The surface covered by this antibody Fv was mostly β-strand, with hydrophobic patches set among exposed lysines and a tyrosine-bearing helix to one side. It belonged to a DUF1327 domain-containing protein from Enterobacterales. All structures and changes in binding described here were computed, not measured in the lab.

Target: MKKFSMKVKSIHLENELVIAAITVYQINSQSIPVLKFDVDIKPEKNANYSLYESLALKKAASLIQQVAEDVAAA

Starting design: VH: QVQLVQSGAEVKKPGSSVKVSCKASGGTFSSRETSWVRQAPGQGLEYLGEVFLLTGFTNYNKKFKGRVTITADKSTSTAYMELSSLRSEDTAVYYCARLADEDNEEYQDEDYWGQGTMVTVSS VL: DVVMTQSPLSLPVTLGQPASISCRSSQSDPIFSTDNLRNWFQQRPGQSPRRLIYKASNRDSGVPDRFSGSGSGTDFTLKISRVEAEDVGVYYCMQDLGFILTFGQGTKLEIK

In silico complex, binder last:
Amino acid sequence: MKKFSMKVKSIHLENELVIAAITVYQINSQSIPVLKFDVDIKPEKNANYSLYESLALKKAASLIQQVAEDVAAA
Amino acid sequence: QVQLVQSGAEVKKPGSSVKVSCKASGGTFSSRETSWVRQAPGQGLEYLGEVFLLTGFTNYNKKFKGRVTITADKSTSTAYMELSSLRSEDTAVYYCARLADEDNEEYQDEDYWGQGTMVTVSS
Amino acid sequence: DVVMTQSPLSLPVTLGQPASISCRSSQSDPIFSTDNLRNWFQQRPGQSPRRLIYKASNRDSGVPDRFSGSGSGTDFTLKISRVEAEDVGVYYCMQDLGFILTFGQGTKLEIK
Repeated sequence: MKKFSMKVKSIHLENELVIAAITVYQINSQSIPVLKFDVDIKPEKNANYSLYESLALKKAASLIQQVAEDVAAA
Repeated sequence: QVQLVQSGAEVKKPGSSVKVSCKASGGTFSSRETSWVRQAPGQGLEYLGEVFLLTGFTNYNKKFKGRVTITADKSTSTAYMELSSLRSEDTAVYYCARLADEDNEEYQDEDYWGQGTMVTVSS
Repeated sequence: DVVMTQSPLSLPVTLGQPASISCRSSQSDPIFSTDNLRNWFQQRPGQSPRRLIYKASNRDSGVPDRFSGSGSGTDFTLKISRVEAEDVGVYYCMQDLGFILTFGQGTKLEIK
């Protein structure tokens, strides 16, 4: 019963980091954007969009989980 | 049909603040983000930031150095933009907008714009 | 900061003739195509802006087929195949990157 999804909207280079823009959607009858944030990743040699998309989504998930753990420990 | 209705024109002195409202009506608009864009007389468009009405989450154009504060009241489907420490250069028409989600693959989304609010900053 | 530079800034056109507006993004190192971030807006005199083109080449709902967009990388173009009187106004390119919208300076289209 999943009510949310994440998409990578864009990927660009800034200050020697790859910046990926993430949109989080709430899924009901329609996908409604509820949150947007950036993640940064190290450039990878010969990386294509799919690799950066995967790395960005993994980092976004890791950051969200880290926040949830920090809140629960308080 | 979605309509965005903004509060009326304001005349302000330098150093003061202005708060412009944007009420969504008609349709199922209340969950989407509201963006703010301004246009100085005879000039182009400038983005200020956005707020997600459902969550209150915001994104700001860093150019404004924290002078802009955007908030939402989801119970009334209203977004607010407050600009502080006003200068004469802040004289502009301020628009709210709900911009189309370009990544929506299920249906073609549309832009909706408010009528604009003239804010005049003069001594 | 990204700067969007439009050319020309003023565009007098004879009715029925074509018009072309160029836009260049100052972003120097796009890793991938940014076509999906490119938009064109029209602002008729006394009106709020409205979107014409999204994702570089897709016309928005109700936009006549005489409007077309094209381009890749940092350069993209709006064309009007035959200018009509209702096309008078200011045209803006826009880039949505990192959730910051950056507009060009505007191109004022006039009938001469």

Residues are numbered sequentially along each chain, not by an antibody scheme. At the start, the heavy chain lay along target I32 to K36, with heavy-chain E33 and E50 both forming salt bridges to that lysine. The light chain covered target K9 to L13 and reached target Y49 and Y52 on the helix. Each step applied one or two mutations to the best design so far, the incumbent, and only a predicted improvement was carried forward.

The first step tested heavy-chain E105→D, and the predicted verdict was neutral. This CDR-H3 glutamate only grazed target K7, as did the shorter aspartate. Nearby, heavy-chain D101 settled against target Y25 and heavy-chain N104 found the backbone of target S31, but the starting design remained the incumbent.

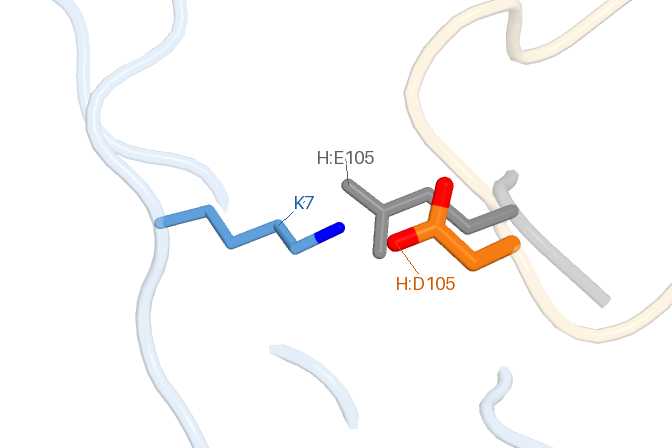
Heavy-chain E105→D beside target K7, with the old side chain in gray, the new one in orange and the target in blue. Here and below, any dashes link polar atoms that lie close in one sampled model; some don't hold up in repeat predictions, and the text doesn't count them.

With heavy-chain F52→L, recognition of the target was predicted to improve, and the mutant became the incumbent. Both side chains lay in CDR-H2 against target P33, V34, L35 and K36, so the differences were around them. Heavy-chain L54 gained contact with target Q26 and I32, while heavy-chain S31 and R32 let go of target I32 and P33, respectively. A smaller aliphatic side chain may have let the loop seat better along the strand than the rigid ring did.

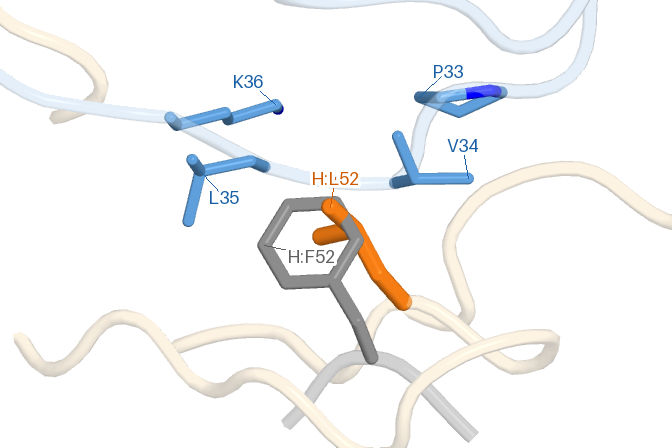
Heavy-chain F52→L with target P33, V34, L35 and K36.

Heavy-chain N104→S left predicted binding flat against the incumbent and was not kept. The CDR-H3 asparagine had brushed target S31, and serine brushed both that residue and target Y25. Some neighboring packing was rearranged, but neither small polar side chain had much hold on the target.

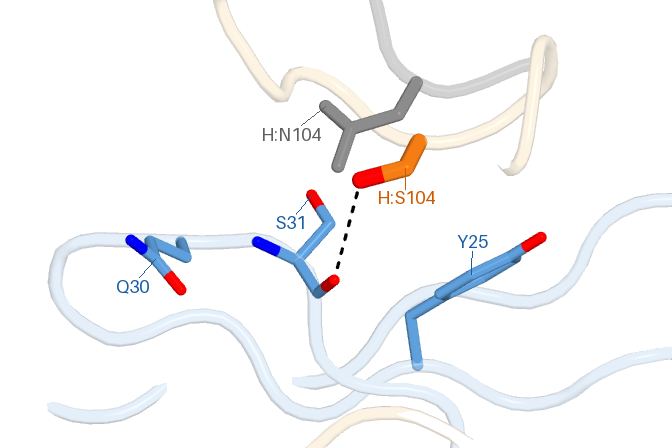
Heavy-chain N104→S with target Y25, Q30 and S31.

The next step paired heavy-chain R32→L/light-chain F99→T. The computed verdict was a gain, and both entered the incumbent. Heavy-chain position 32, in CDR-H1, had no lasting contact before or after. In CDR-L3, the phenylalanine had spread across target K9, A21, I22, K36 and F37, whereas threonine sat against target K36, F37 and D38 and hydrogen-bonded to the aspartate.

The pose also shifted. Heavy-chain E102 formed a salt bridge with target K9, CDR-L1 gave up some of its packing, and light-chain D1 came near the like charge of target E14. Exchanging a bulky ring for a hydroxyl that suits a carboxylate is a plausible explanation, but neither mutation was made alone, so the credit could not be divided.

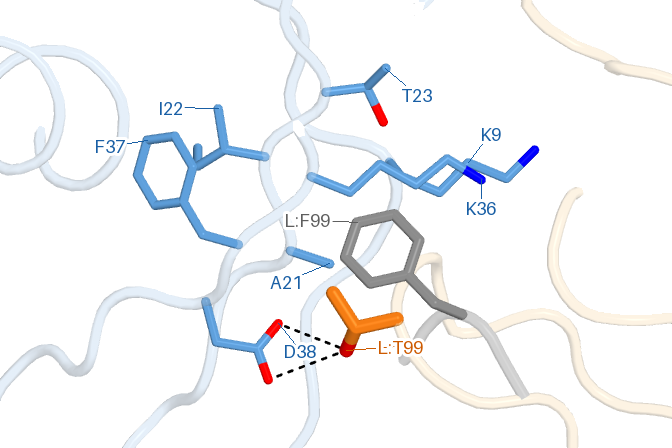
Light-chain F99→T among target K9, A21, I22, K36, F37 and D38.

With light-chain G98→A, recognition was expected to continue unaltered, and glycine stayed. Its backbone, in CDR-L3, had hydrogen-bonded to target K36, while alanine merely skimmed target H12 and D38. New contacts from light-chain D1 and Q27 to target E14 may have helped offset the loss.

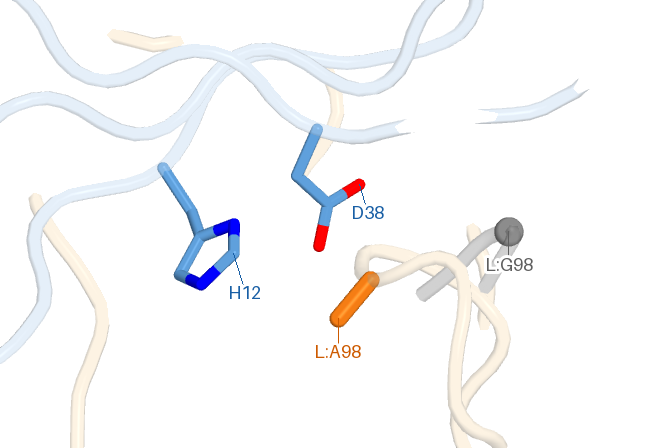
Light-chain G98→A near target H12 and D38, with the old binder laid onto the new pose.

Light-chain N36→D/L97→N brought predicted binding down relative to the incumbent and was discarded. In CDR-L1, aspartate lost the hydrogen bond that asparagine had made to the backbone of target K9, perhaps because a carboxylate cannot donate one as an amide can. In CDR-L3, position 97 kept its backbone bond to target S10 but no longer leaned on target H12. Either loss could have mattered.

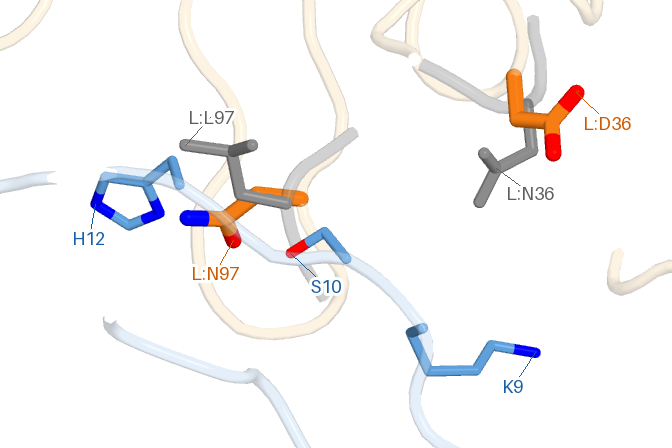
Light-chain N36→D/L97→N with target K9, S10 and H12.

For heavy-chain N104→F, the modelled verdict was neutral, so the incumbent stood. Asparagine by now hydrogen-bonded to the backbone of target S31, and the ring replaced that bond with packing against target K7, Y25 and S31. The salt bridge from heavy-chain E102 to target K9 also went. Apparently the added surface did no more than repay the polar contacts.

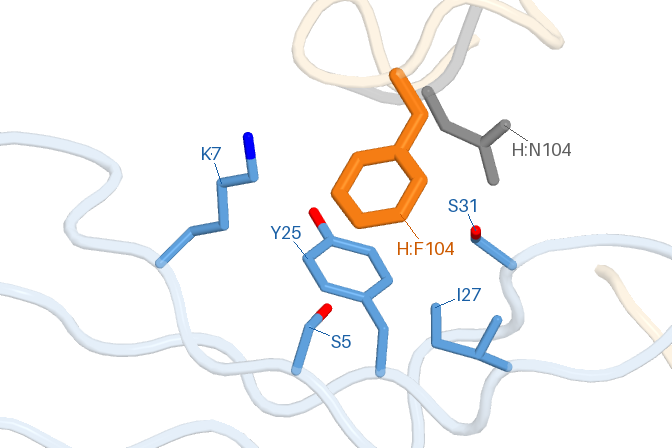
Heavy-chain N104→F with target S5, K7, Y25, I27 and S31.

When heavy-chain N104→D/light-chain N36→K were made together, recognition was predicted to stay about the same, and neither was kept. The asparagines gave up their hydrogen bonds to the backbones of target S31 and K9, respectively, leaving only glancing contacts. Neither bond seemed indispensable here, though one mutation could have masked the other.

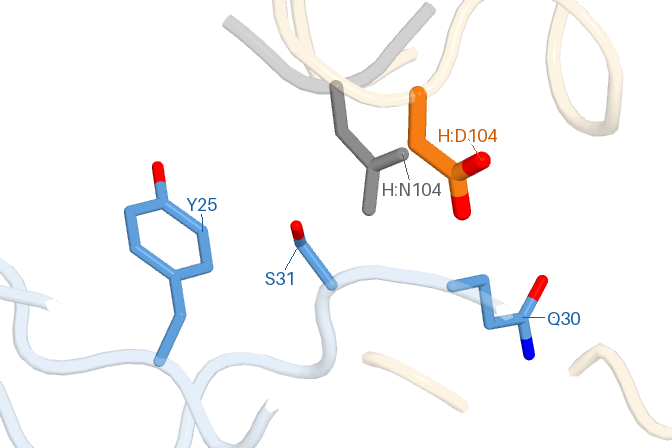
Heavy-chain N104→D with target Y25, Q30 and S31.

Heavy-chain F29→T/S31→T held computed binding level with the incumbent and was set aside. In this incumbent, heavy-chain F29 rested on target Q30 and heavy-chain S31 was back against target I32. Neither threonine kept a stable contact, which suggested that these CDR-H1 positions contributed little.

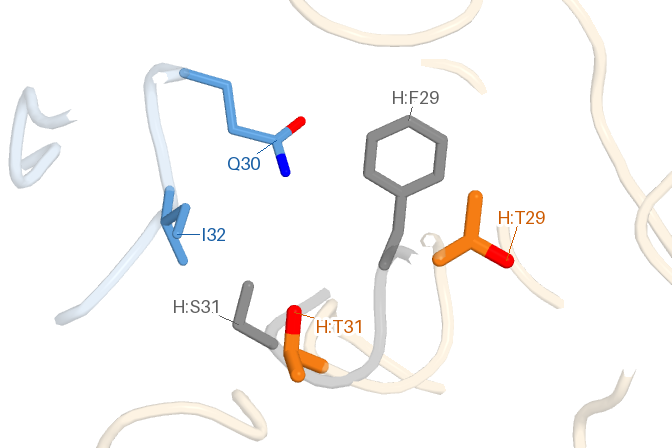
Heavy-chain F29→T/S31→T with target Q30 and I32.

Heavy-chain S31→V was tested alone and drew a neutral prediction, leaving serine in place. A hydrophobic side chain might seem a natural partner for target I32, but the valine did not even maintain the serine's contact with it.

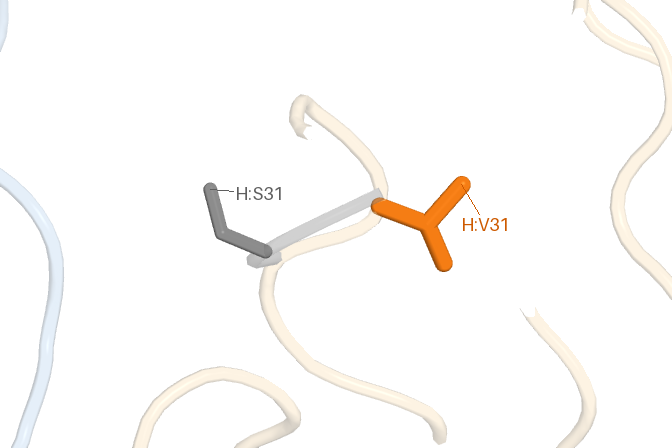
Heavy-chain S31→V, with the old binder laid onto the new pose and no target residue close enough to draw.

After heavy-chain L32→Y, recognition was expected to be much as before, and leucine was retained. It had no persistent partner in this model, and even the longer tyrosine only just reached target Q30. The position appeared to have room for a ring but little for it to grip.

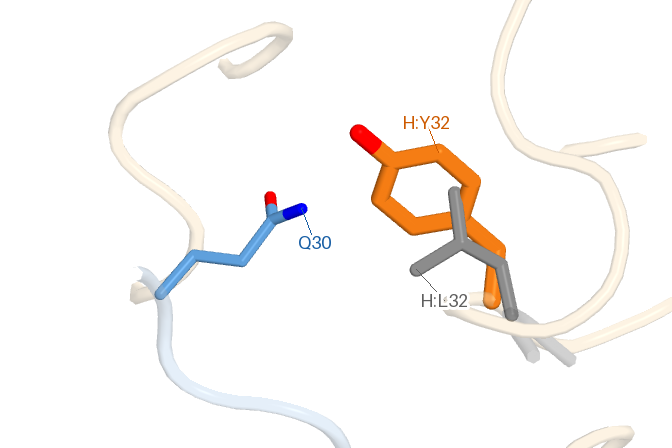
Heavy-chain L32→Y beside target Q30.

Heavy-chain L52→M left modelled binding on a par with the incumbent and was not adopted. Methionine covered the same stretch, target P33 to K36. This fitted the idea that the site suited a medium-sized aliphatic side chain, branched or not, better than the original phenylalanine.

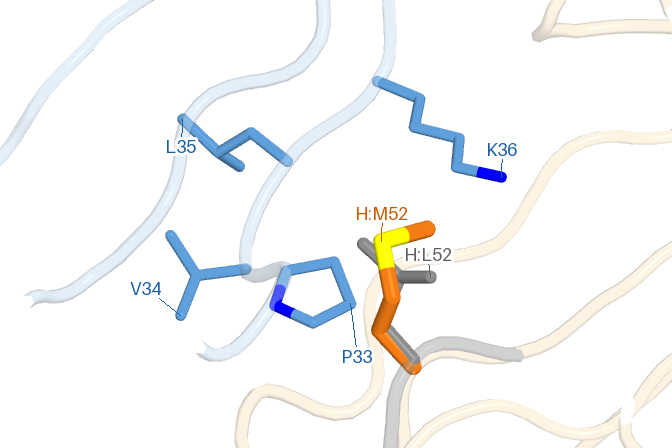
Heavy-chain L52→M with target P33, V34, L35 and K36.

The predicted verdict on heavy-chain F29→Y was neutral, and the incumbent was unchanged. With the added hydroxyl, the ring no longer stayed against target Q30. As with threonine at this position, losing that contact had no evident cost.

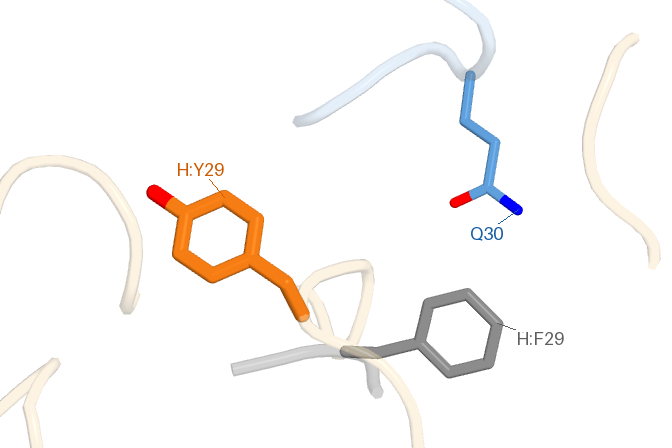
Heavy-chain F29→Y beside target Q30.

With light-chain I31→Y/T99→S, recognition was predicted to deteriorate, and the pair was dropped. The CDR-L1 isoleucine, which began against target H12, L13 and V18, had since moved onto target I11, N48, Y49 and Y52. Tyrosine kept only target Y52. Serine, despite retaining a hydroxyl, lost the threonine's packing and its hydrogen bond to target D38. Threonine's methyl group may both fill space and orient the hydroxyl, but the decline could not be assigned to either mutation alone.

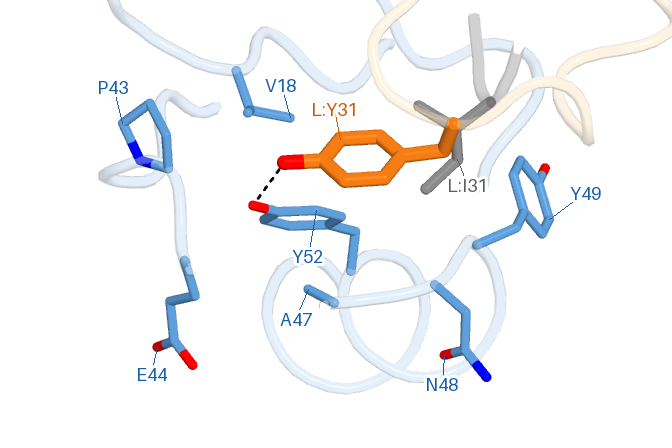
Light-chain I31→Y with target V18, A47, N48, Y49 and Y52 among the surrounding residues.

Heavy-chain S31→R kept predicted binding flat against the incumbent and went no further. Arginine lay against target I32 as serine had, and its charge found no partner. Threonine, valine and arginine had now all been tolerated here, as one would expect at the rim of an interface.

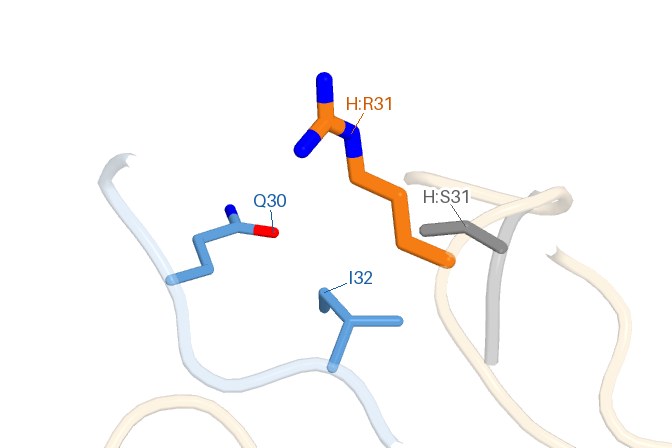
Heavy-chain S31→R with target Q30 and I32.

For heavy-chain E102→Y, the computed verdict was a gain, making this the new incumbent. The CDR-H3 glutamate gave up its salt bridge to target K9, and tyrosine made no consistent contact in return. Elsewhere, heavy-chain E106 gained a hydrogen bond to target S31 and light-chain L37 closed onto target K9. The tyrosine's own contacts did not explain the result, which may have arisen indirectly through the shape or charge of this very acidic loop.

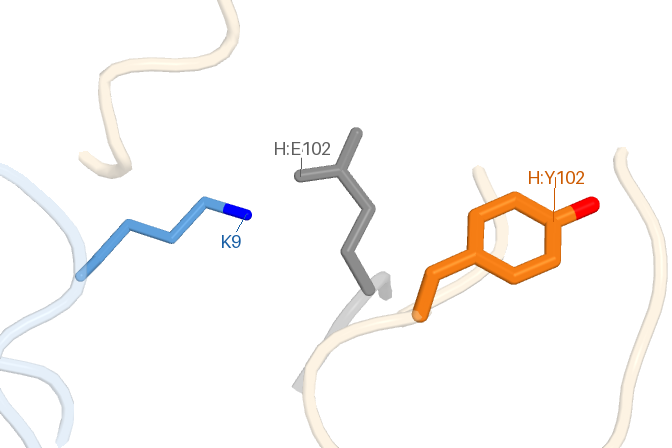
Heavy-chain E102→Y with target K9.

When heavy-chain N104→D was made alone on this background, recognition was predicted to worsen, so asparagine stayed. Its light touches on target K7, Y25 and S31 disappeared. So did the hydrogen bonds from heavy-chain N59 to the backbone of target K36 and from heavy-chain E106 to target S31, although heavy-chain D101 gained a salt bridge to target K9. The same mutation had been neutral alongside light-chain N36→K on the previous incumbent, so its cost probably depended on context.

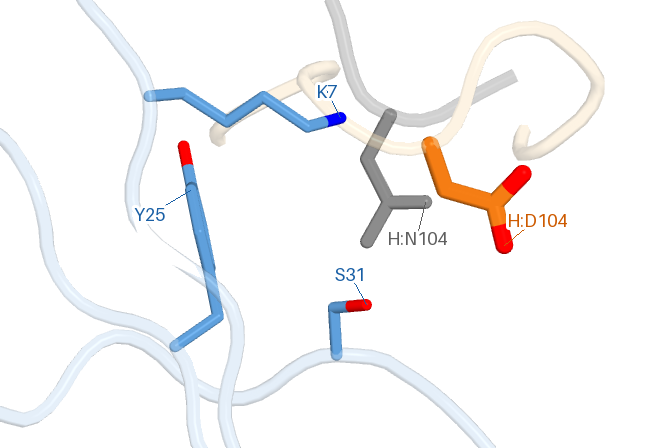
Heavy-chain N104→D with target K7, Y25 and S31.

Light-chain T99→D took modelled binding below that of the incumbent and was rejected. Threonine's packing against target K36, F37 and D38 was lost, and in place of its hydrogen bond a carboxylate now faced the carboxylate of target D38. Repulsion was the likely cause, and the disturbance spread, with light-chain L37 and D96 both losing their packing against target K9.

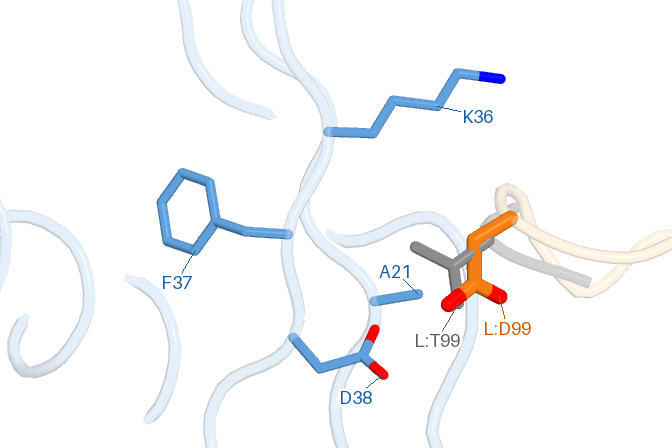
Light-chain T99→D with target A21, K36, F37 and D38.

The best design overall carried heavy-chain R32→L/F52→L/E102→Y and light-chain F99→T. It was predicted to bind far better than the start, although confidence in the modelled interface was only moderate.

Final design: VH: QVQLVQSGAEVKKPGSSVKVSCKASGGTFSSLETSWVRQAPGQGLEYLGEVLLLTGFTNYNKKFKGRVTITADKSTSTAYMELSSLRSEDTAVYYCARLADYDNEEYQDEDYWGQGTMVTVSS VL: DVVMTQSPLSLPVTLGQPASISCRSSQSDPIFSTDNLRNWFQQRPGQSPRRLIYKASNRDSGVPDRFSGSGSGTDFTLKISRVEAEDVGVYYCMQDLGTILTFGQGTKLEIK

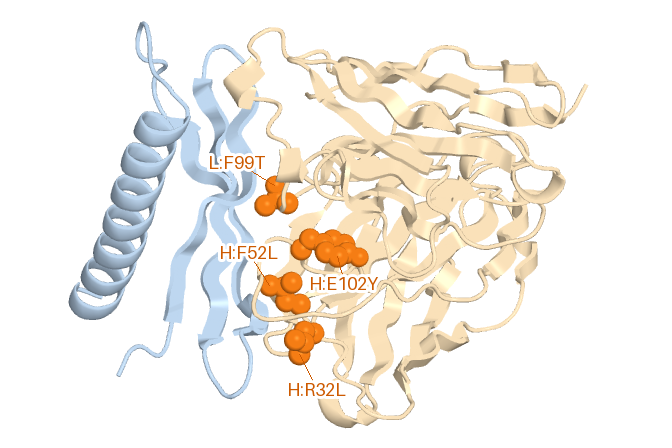
The whole final complex, with the target in pale blue, the binder in pale orange and the side chains that differ from the start as orange spheres.

What the predictions favored, first, was a close fit along target I32 to D38. On the heavy chain, that meant a medium aliphatic side chain at position 52, where leucine and methionine served about equally. In the final model it was supported by heavy-chain L32 and L54 against target I32, heavy-chain T55 bonded to the backbone of target V34, and heavy-chain F57 over target L35 and K36. Heavy-chain E33 and E50 met the charge of that lysine, though they were never varied. At light-chain position 99 the favored designs had threonine, compact enough to fit and able to hydrogen-bond to target D38.

Along target K9 to L13, the favored design combined charge with hydrophobic cover. Heavy-chain D103 and light-chain D96 paired with target K9, light-chain L37 and L97 lay against target S10, and light-chain I31 and F32 between them covered target I11 to L13, V18 and Y52. At heavy-chain position 102, tyrosine was preferred to another acid, even one that made a salt bridge. Heavy-chain positions 29 and 31 accepted every replacement tried and rewarded none.

The predictions argued against an acid facing target D38, and against aspartate at heavy-chain position 104 once heavy-chain Y102 was present. Less firmly, since the mutations came in pairs, they also argued against an aspartate at light-chain position 36 together with a polar residue at 97, and against a bulky ring at light-chain position 31 together with serine at 99.